Mutating a nanobody against a GntR family regulator

The target is a GntR family transcriptional regulator from Micromonosporaceae, possibly just one domain of it: MPKQQYQVLADELKSKIDSGEWPPGTKLPSRSQLCKEYGVSDTVVGKAMMILRATGLTETLEGVGVFVAEPQ

The starting binder is a nanobody, numbered sequentially along its chain: QVQLQESGGGLVQPGGSLRLSCAASGFTVSDQTMYWVRQAPEKGLEWVSTITRGGNVAYYKDSVKGRFTVSRDNAKNTLYLQMNSLKPEDAAQYYCATFGPNHRRTYYRGQGTQVTVSS

Here is the predicted structure of the unmutated complex.
């Protein structure tokens, strides 16, 4: 069974974090920008972002944005 | 108890400068990722700057790059935002923010300090 869209997106965003394209402390593109850039629904982006947060790769400043977490 | 207190805001003319301060207690500022955010009237909160743990790396919103500088004074446990060449669009309530040492899912911020830019 092929991967779900949200898992594909989460893997892609993780790759950008792991490679340093998005350094720790920097702000990720908005949900709407990610929808536009990757051609996916808001639901797909939301699920992908939940994976990144749950695995400790990002932190969310509510009302402000999503940021790459500094490694502990 | 983690606490943050911003100060140093005021009224300046376009092209003017201000230095904002963020006095921290309950944690060591150099041990945490620290953020500056702002909120203009009728607008949402907006990221301005990040300084990483240790204070060696800083990032800025594109529209403030080259004009704003974030820094720390570890002896005073205080974060600063030096704002130069201020523009009317920089007028906002400014806050410092952090998740603090407990790695909470919600962030701390202070009461903010008001920056007003007018001719």
């Amino acid at each position: 069974m092929p991967k779900q869209q949200y898992q594909v997106l989460a893997d892609e965003l993780k790759s950008k974090i792991d490679s340093g394209e998005w350094p720790p402390g920097t702000k990720l593109p908005s949900r709407s920008q990610l929808c536009k850039e990757y051609g996916v629904s808001d639901t797909v982006v939301g699920k992908a972002m939940m994976i990144l947060r749950a695995t400790g790769l990002t932190e969310t400043l509510e009302g402000v944005g999503v940021f790459v977490a500094e490694p502990q | 108890q983690v606490q943050l207190q911003e100060s140093g805001g005021g009224l300046v003319q376009p092209g003017g400068s201000l230095r904002l301060s963020c006095a921290a207690s309950g944690f060591t500022v150099s041990d945490q990722t620290m953020y500056w955010v702002r909120q203009a009237p009728e607008k949402g909160l907006e990221w301005v700057s990040t300084i990483t743990r240790g204070g060696n790396v800083a990032y800025y919103k594109d529209s403030v790059k080259g004009r704003f500088t974030v820094s720390r004074d570890n002896a005073k446990n205080t974060l600063y935002l030096q704002m130069n060449s201020l523009k009317p669009e920089d007028a906002a309530q400014y806050y410092c923010a952090t998740f603090g040492p407990n790695h909470r899912r919600t962030y701390y911020r202070g009461q903010g300090t008001q920056v007003t830019v007018s001719s």

Every structure and every verdict on binding here comes from prediction, not measurement.

If Y35F goes into the binder's CDR1, is the predicted complex more or less stable? More stable, and the mutation is kept. Both rings rest against target L61 and F67, but phenylalanine gives up the hydrogen bond to target E59, and binder Y59 now reaches target G25. The hydroxyl may cost more to bury than its bond repays.

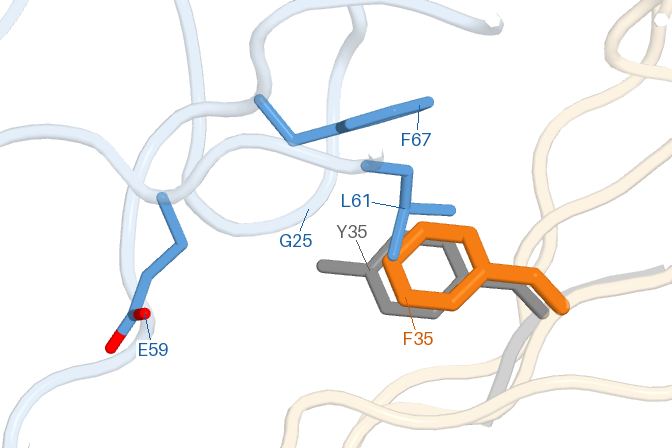
Y35F is shown with the old side chain in gray, the new one in orange, and target G25, E59, L61 and F67 in blue. Each close-up shows one of several predicted models, with close polar atoms joined by dashes; the discussion ignores those that don't recur across predictions.

Is the F35A candidate predicted to bind more strongly than the best design so far? No, it appears to bind far more weakly. Alanine only grazes target L61 and loses F67. Binder F99 picks up target T60 and F67, but apparently cannot make up for the missing ring.

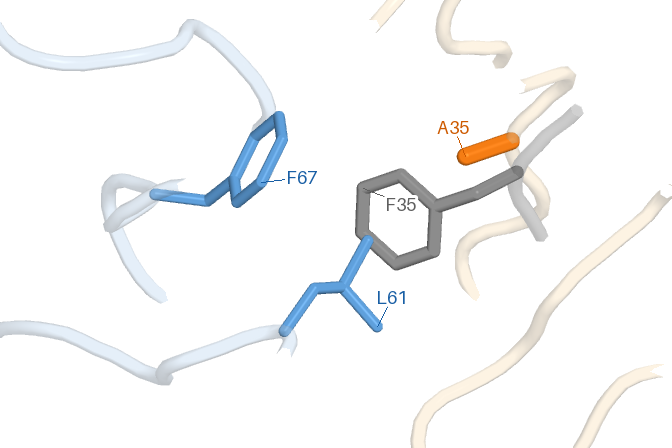
F35A is shown with target L61 and F67.

What does F99H, in CDR3, do to predicted binding strength? It lowers it. Histidine still lies against target E59 and L61, and adds hydrogen bonds to E59 and the T60 backbone, while binder Y59 loses target G25. A polar ring may be a poor neighbor for the leucine, even with new bonds.

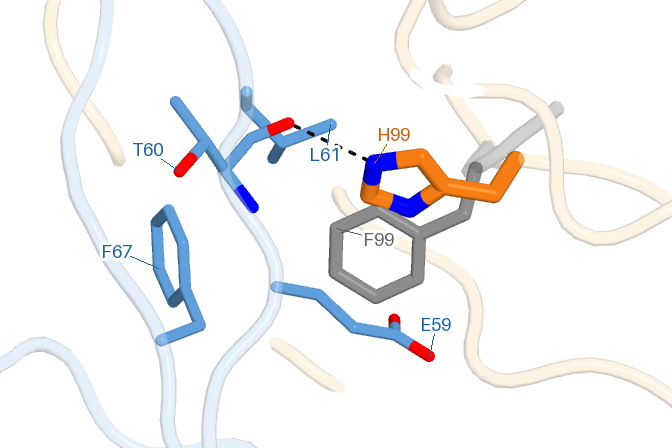
F99H is shown with target E59, T60, L61 and F67.

A quick check on F99I: gain, loss or wash? A predicted loss. Isoleucine also touches target E59 and L61, and binder Y59 again loses target G25. Hydrophobicity alone seems insufficient here, so shape may matter too.

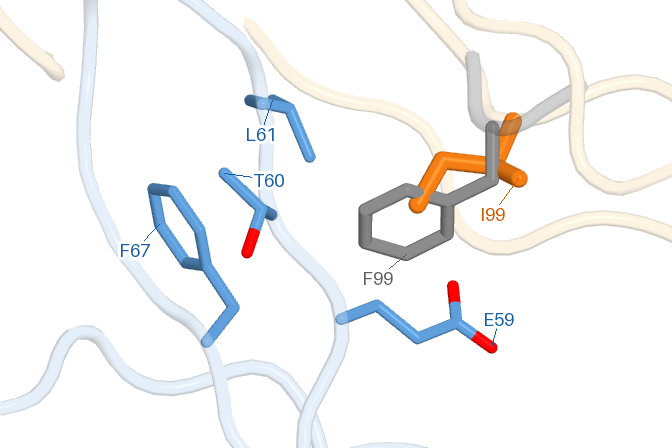
F99I is shown with target E59, T60, L61 and F67.

Is it true that Y107M, in CDR3, leaves binding unaffected? No, predicted binding rises, and M107 joins F35 in the best design so far. Methionine keeps tyrosine's contact with target L61 but drops its packing and hydrogen bond with E62. Binder T106 now bonds to the target E62 backbone, and binder F99 reaches target T60 and F67. A flexible, nonpolar chain may let the loop settle better.

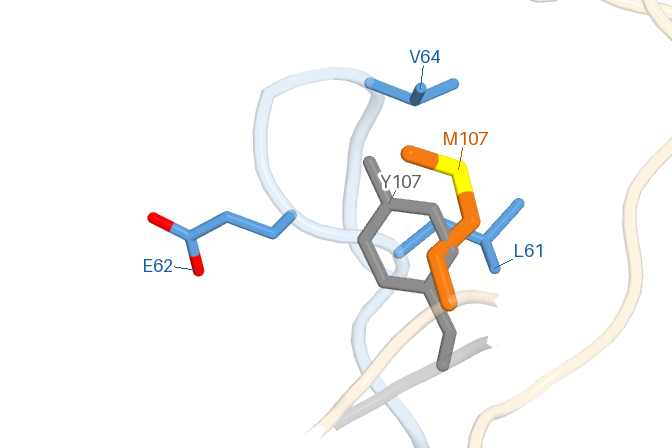
Y107M is shown with target L61, E62 and V64.

With T106G next door, would the modelled complex be more or less stable? About equally stable, so threonine stays. Glycine loses the hydrogen bond to the target E62 backbone and only brushes target T60, L61 and E62, which suggests that this bond is dispensable.

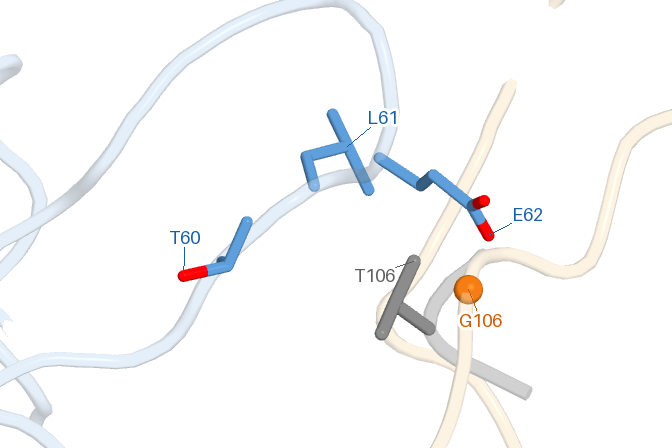
T106G is shown with target T60, L61 and E62.

Is F35V predicted to strengthen binding? No, it appears to weaken it. Valine reaches target L61 but not F67, and the contacts of binder T33 with target E70 and binder T106 with target E62 also go. As with alanine, the side chain is probably too small to span the hydrophobic patch.

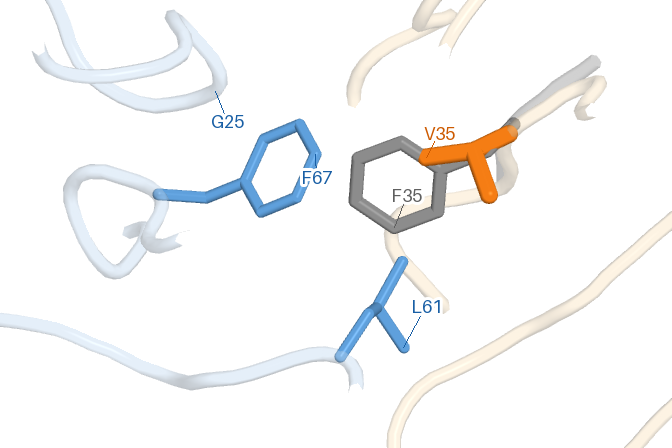
F35V is shown with target G25, L61 and F67.

How does F35Y/F99V/T106G affect computed binding strength? It stays about the same, and the set is not kept. Tyrosine regains its bond to target E59. Valine holds target E59 and L61 but loses T60 and F67, and glycine gives up the bond to target E62. Since tyrosine earlier trailed phenylalanine, opposing effects may be cancelling, though this candidate cannot separate them.

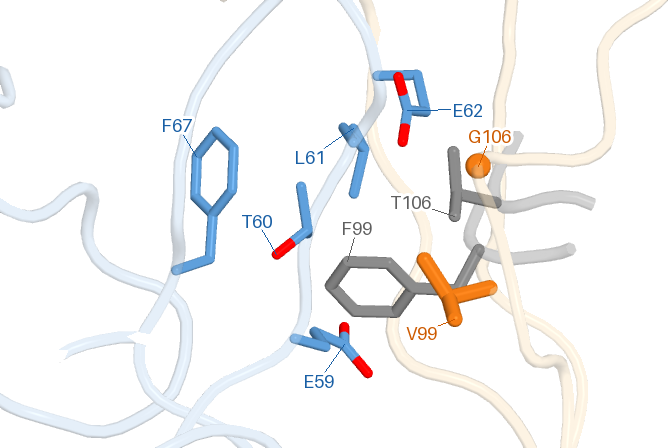
F99V and T106G are shown with target E59, T60, L61, E62 and F67.

Is T106S a gain, a loss or a wash? A predicted wash, so it is set aside. Serine preserves the hydrogen bond to the target E62 backbone and leans on that residue, while binder M107 reaches target V64. Threonine's methyl group seems to matter little.

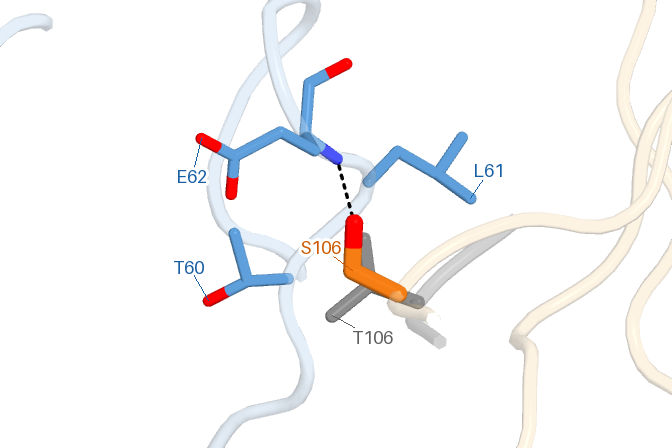
T106S is shown with target T60, L61 and E62.

Would M107Q leave binding as it is? No, binding is expected to drop. Glutamine touches target L61 and E62 and bonds to the T60 and E62 backbones, but binder T106 loses its own bond and binder F99 loses target F67. An amide probably suits the leucine surface less well than methionine does.

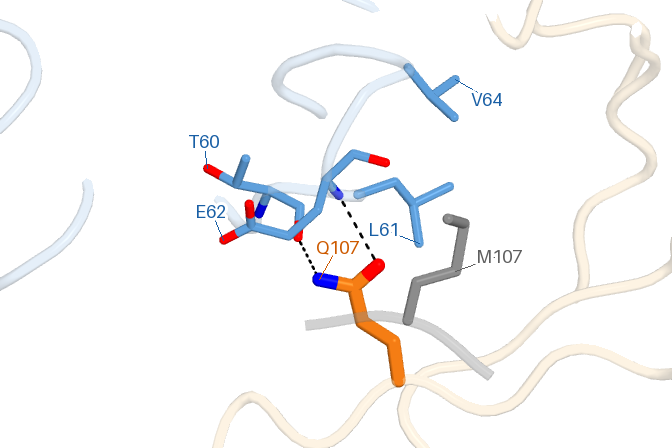
M107Q is shown with target T60, L61, E62 and V64.

If M107A goes in instead, is the predicted complex more or less stable? Less stable. Alanine still meets target L61, and binder L45 gains target G63, but the bond from binder T106 to target E62 disappears. A lone methyl presumably covers too little of the leucine.

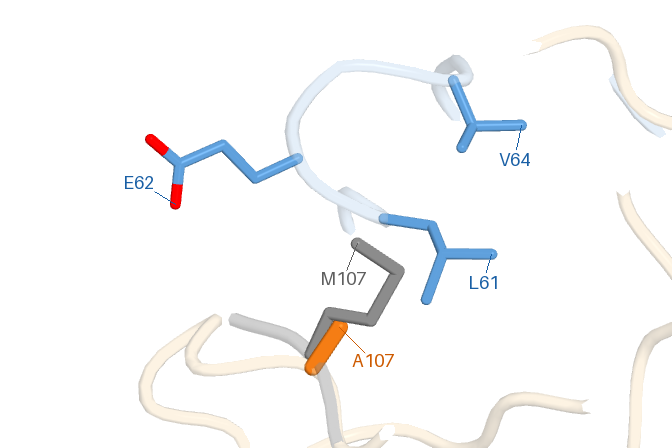
M107A is shown with target L61, E62 and V64.

Is a binder with R53G, in CDR2, predicted to hold the target more tightly? No, far more weakly. The binder's backbone still bonds to target E70, but arginine's packing on E70 and its hydrogen bonds to the E70 and P71 backbones vanish. Binder T52, F99 and T106 lose contacts as well. The long side chain likely anchors this edge of the interface, and glycine may also loosen the loop.

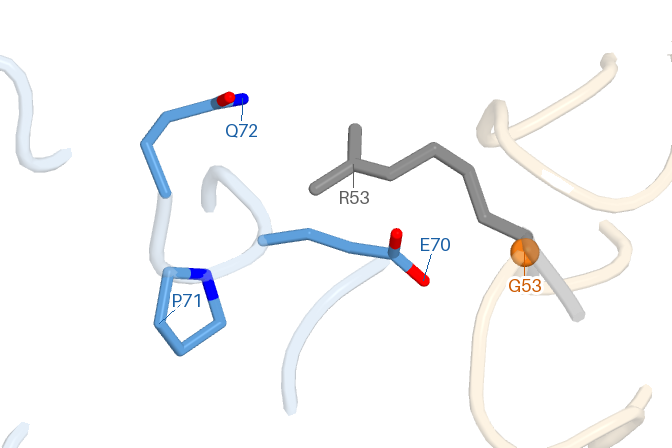
Binder R53G is shown with target E70, P71 and Q72.

What is the impact of N56D/F99V/T106G on predicted binding strength? It increases, and all three mutations are carried forward. Binder G106 now pairs backbone to backbone with target T60 and E62, where threonine bonded only to E62. Valine keeps target E59 and L61 while giving up T60 and F67. Binder A97 gains target L61 and binder R104 gains target R53 and G56, although some contact with target E70 is lost.

Smaller residues may let CDR3 lie closer along the target's strand. Yet the same two CDR3 mutations gave no such pairing alongside F35Y, and binder position 56, in CDR2, has no lasting contact before or after. No single mutation can take the credit.

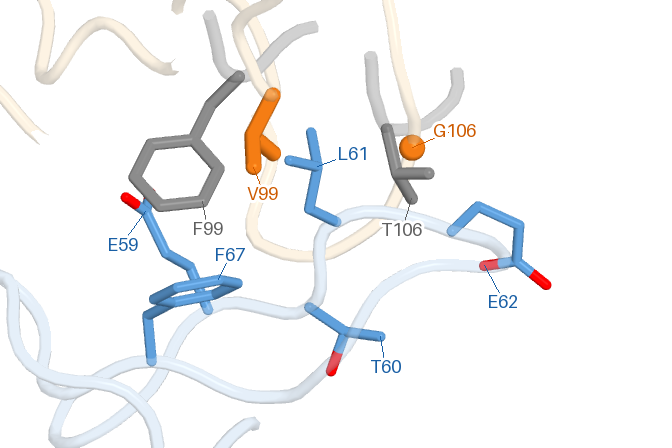
F99V and T106G are shown with target E59, T60, L61, E62 and F67.

And G55S in CDR2: gain, loss or wash? A loss, by prediction. Neither residue stays in touch with the target. Binder R53 regains a bond to the target E70 backbone, while binder M107 loses a contact it had picked up with target E62. These shifts do not clearly explain the result, but the loop may need glycine's backbone freedom.

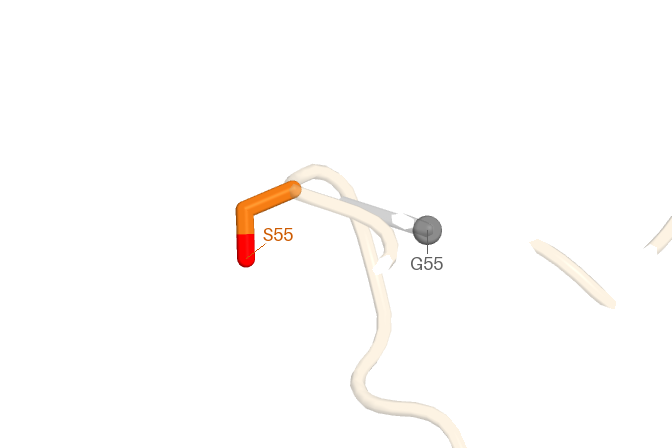
G55S is shown with the old binder laid onto the new pose and no target residue near enough to draw.

Is it true that V29F/Q32R/H103N leaves predicted binding unaffected? Yes, essentially, and the set is dropped. The two CDR1 positions make no lasting contact in either form, and position 103 in CDR3 trades a faint touch on target E59 for one on target R53. Binder R104 gains a contact, while binder T50, A97 and M107 give up contacts.

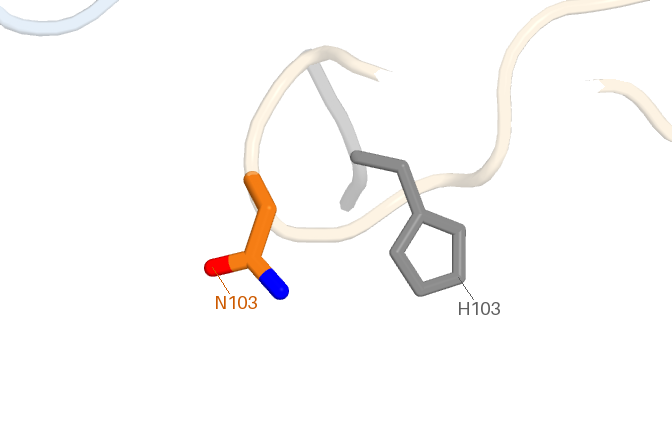
H103N is shown with no target residue near enough to draw.

If R53F/R105E/G106K goes into the binder, is the modelled complex more or less stable? Far less stable. Phenylalanine stays against target E70 but loses the bond to the P71 backbone. Glutamate at 105 forfeits arginine's salt bridge with target E62 and most of its packing, although it removes a positive charge from beside target R53. Lysine at 106 loses the backbone pairing with target T60 and E62. Any of these losses could hurt, and their shares are unknown.

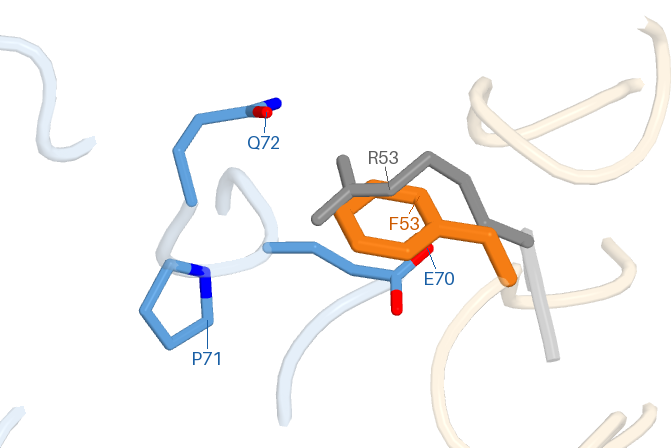
Binder R53F is shown with target E70, P71 and Q72.

Is the V57S candidate predicted to bind more strongly? No, it appears comparable, and valine stays. This CDR2 position has no persistent target contact with either side chain, which fits the lack of effect.

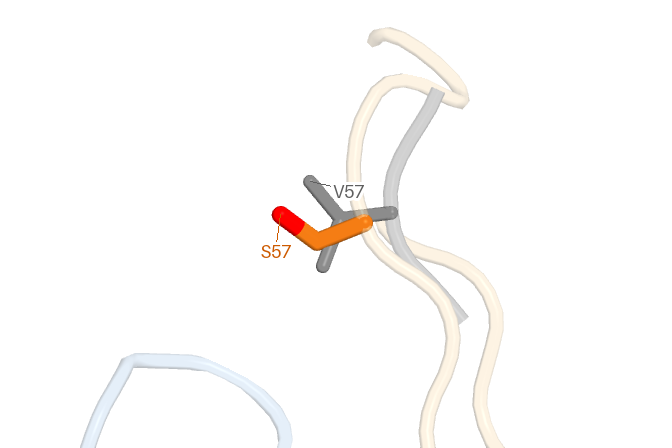
V57S is shown with no target residue near enough to draw.

The best design overall carries Y35F/N56D/F99V/T106G/Y107M. Its interface is modelled with confidence, and it is predicted to bind far better than the starting nanobody: QVQLQESGGGLVQPGGSLRLSCAASGFTVSDQTMFWVRQAPEKGLEWVSTITRGGDVAYYKDSVKGRFTVSRDNAKNTLYLQMNSLKPEDAAQYYCATVGPNHRRGMYRGQGTQVTVSS

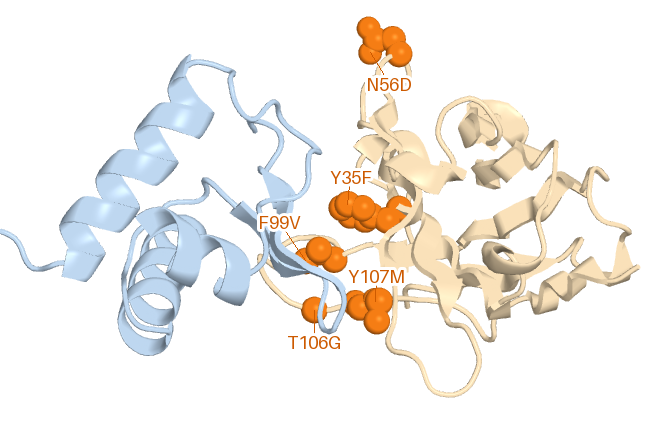
The whole final complex is shown with the target in pale blue, the binder in pale orange, and side chains that differ from the start as orange spheres.

So what does this target want from a binder? The predictions favor nonpolar cover for target L61 and F67, with phenylalanine at binder position 35 spanning both and methionine at 107 lying on the leucine. Binder framework residues V37, L45 and W47 extend that cover over target V64 and F67, though they are never varied. At target E70 and P71, the predictions favor arginine at binder position 53, which can both pack and donate hydrogen bonds.

They also favor a CDR3 that pairs its backbone with target T60 and E62, seen with binder V99 and G106 alongside D56, while binder R105 forms a salt bridge to target E62. They disfavor small residues at binder positions 35 and 107, glycine at 53, serine at 55, isoleucine at 99, and the combination R53F/R105E/G106K. They also count against trading a nonpolar side chain beside target L61 for a polar one: as single changes, tyrosine at 35, histidine at 99 and glutamine at 107 all offer extra hydrogen bonds, yet each is predicted to bind more weakly.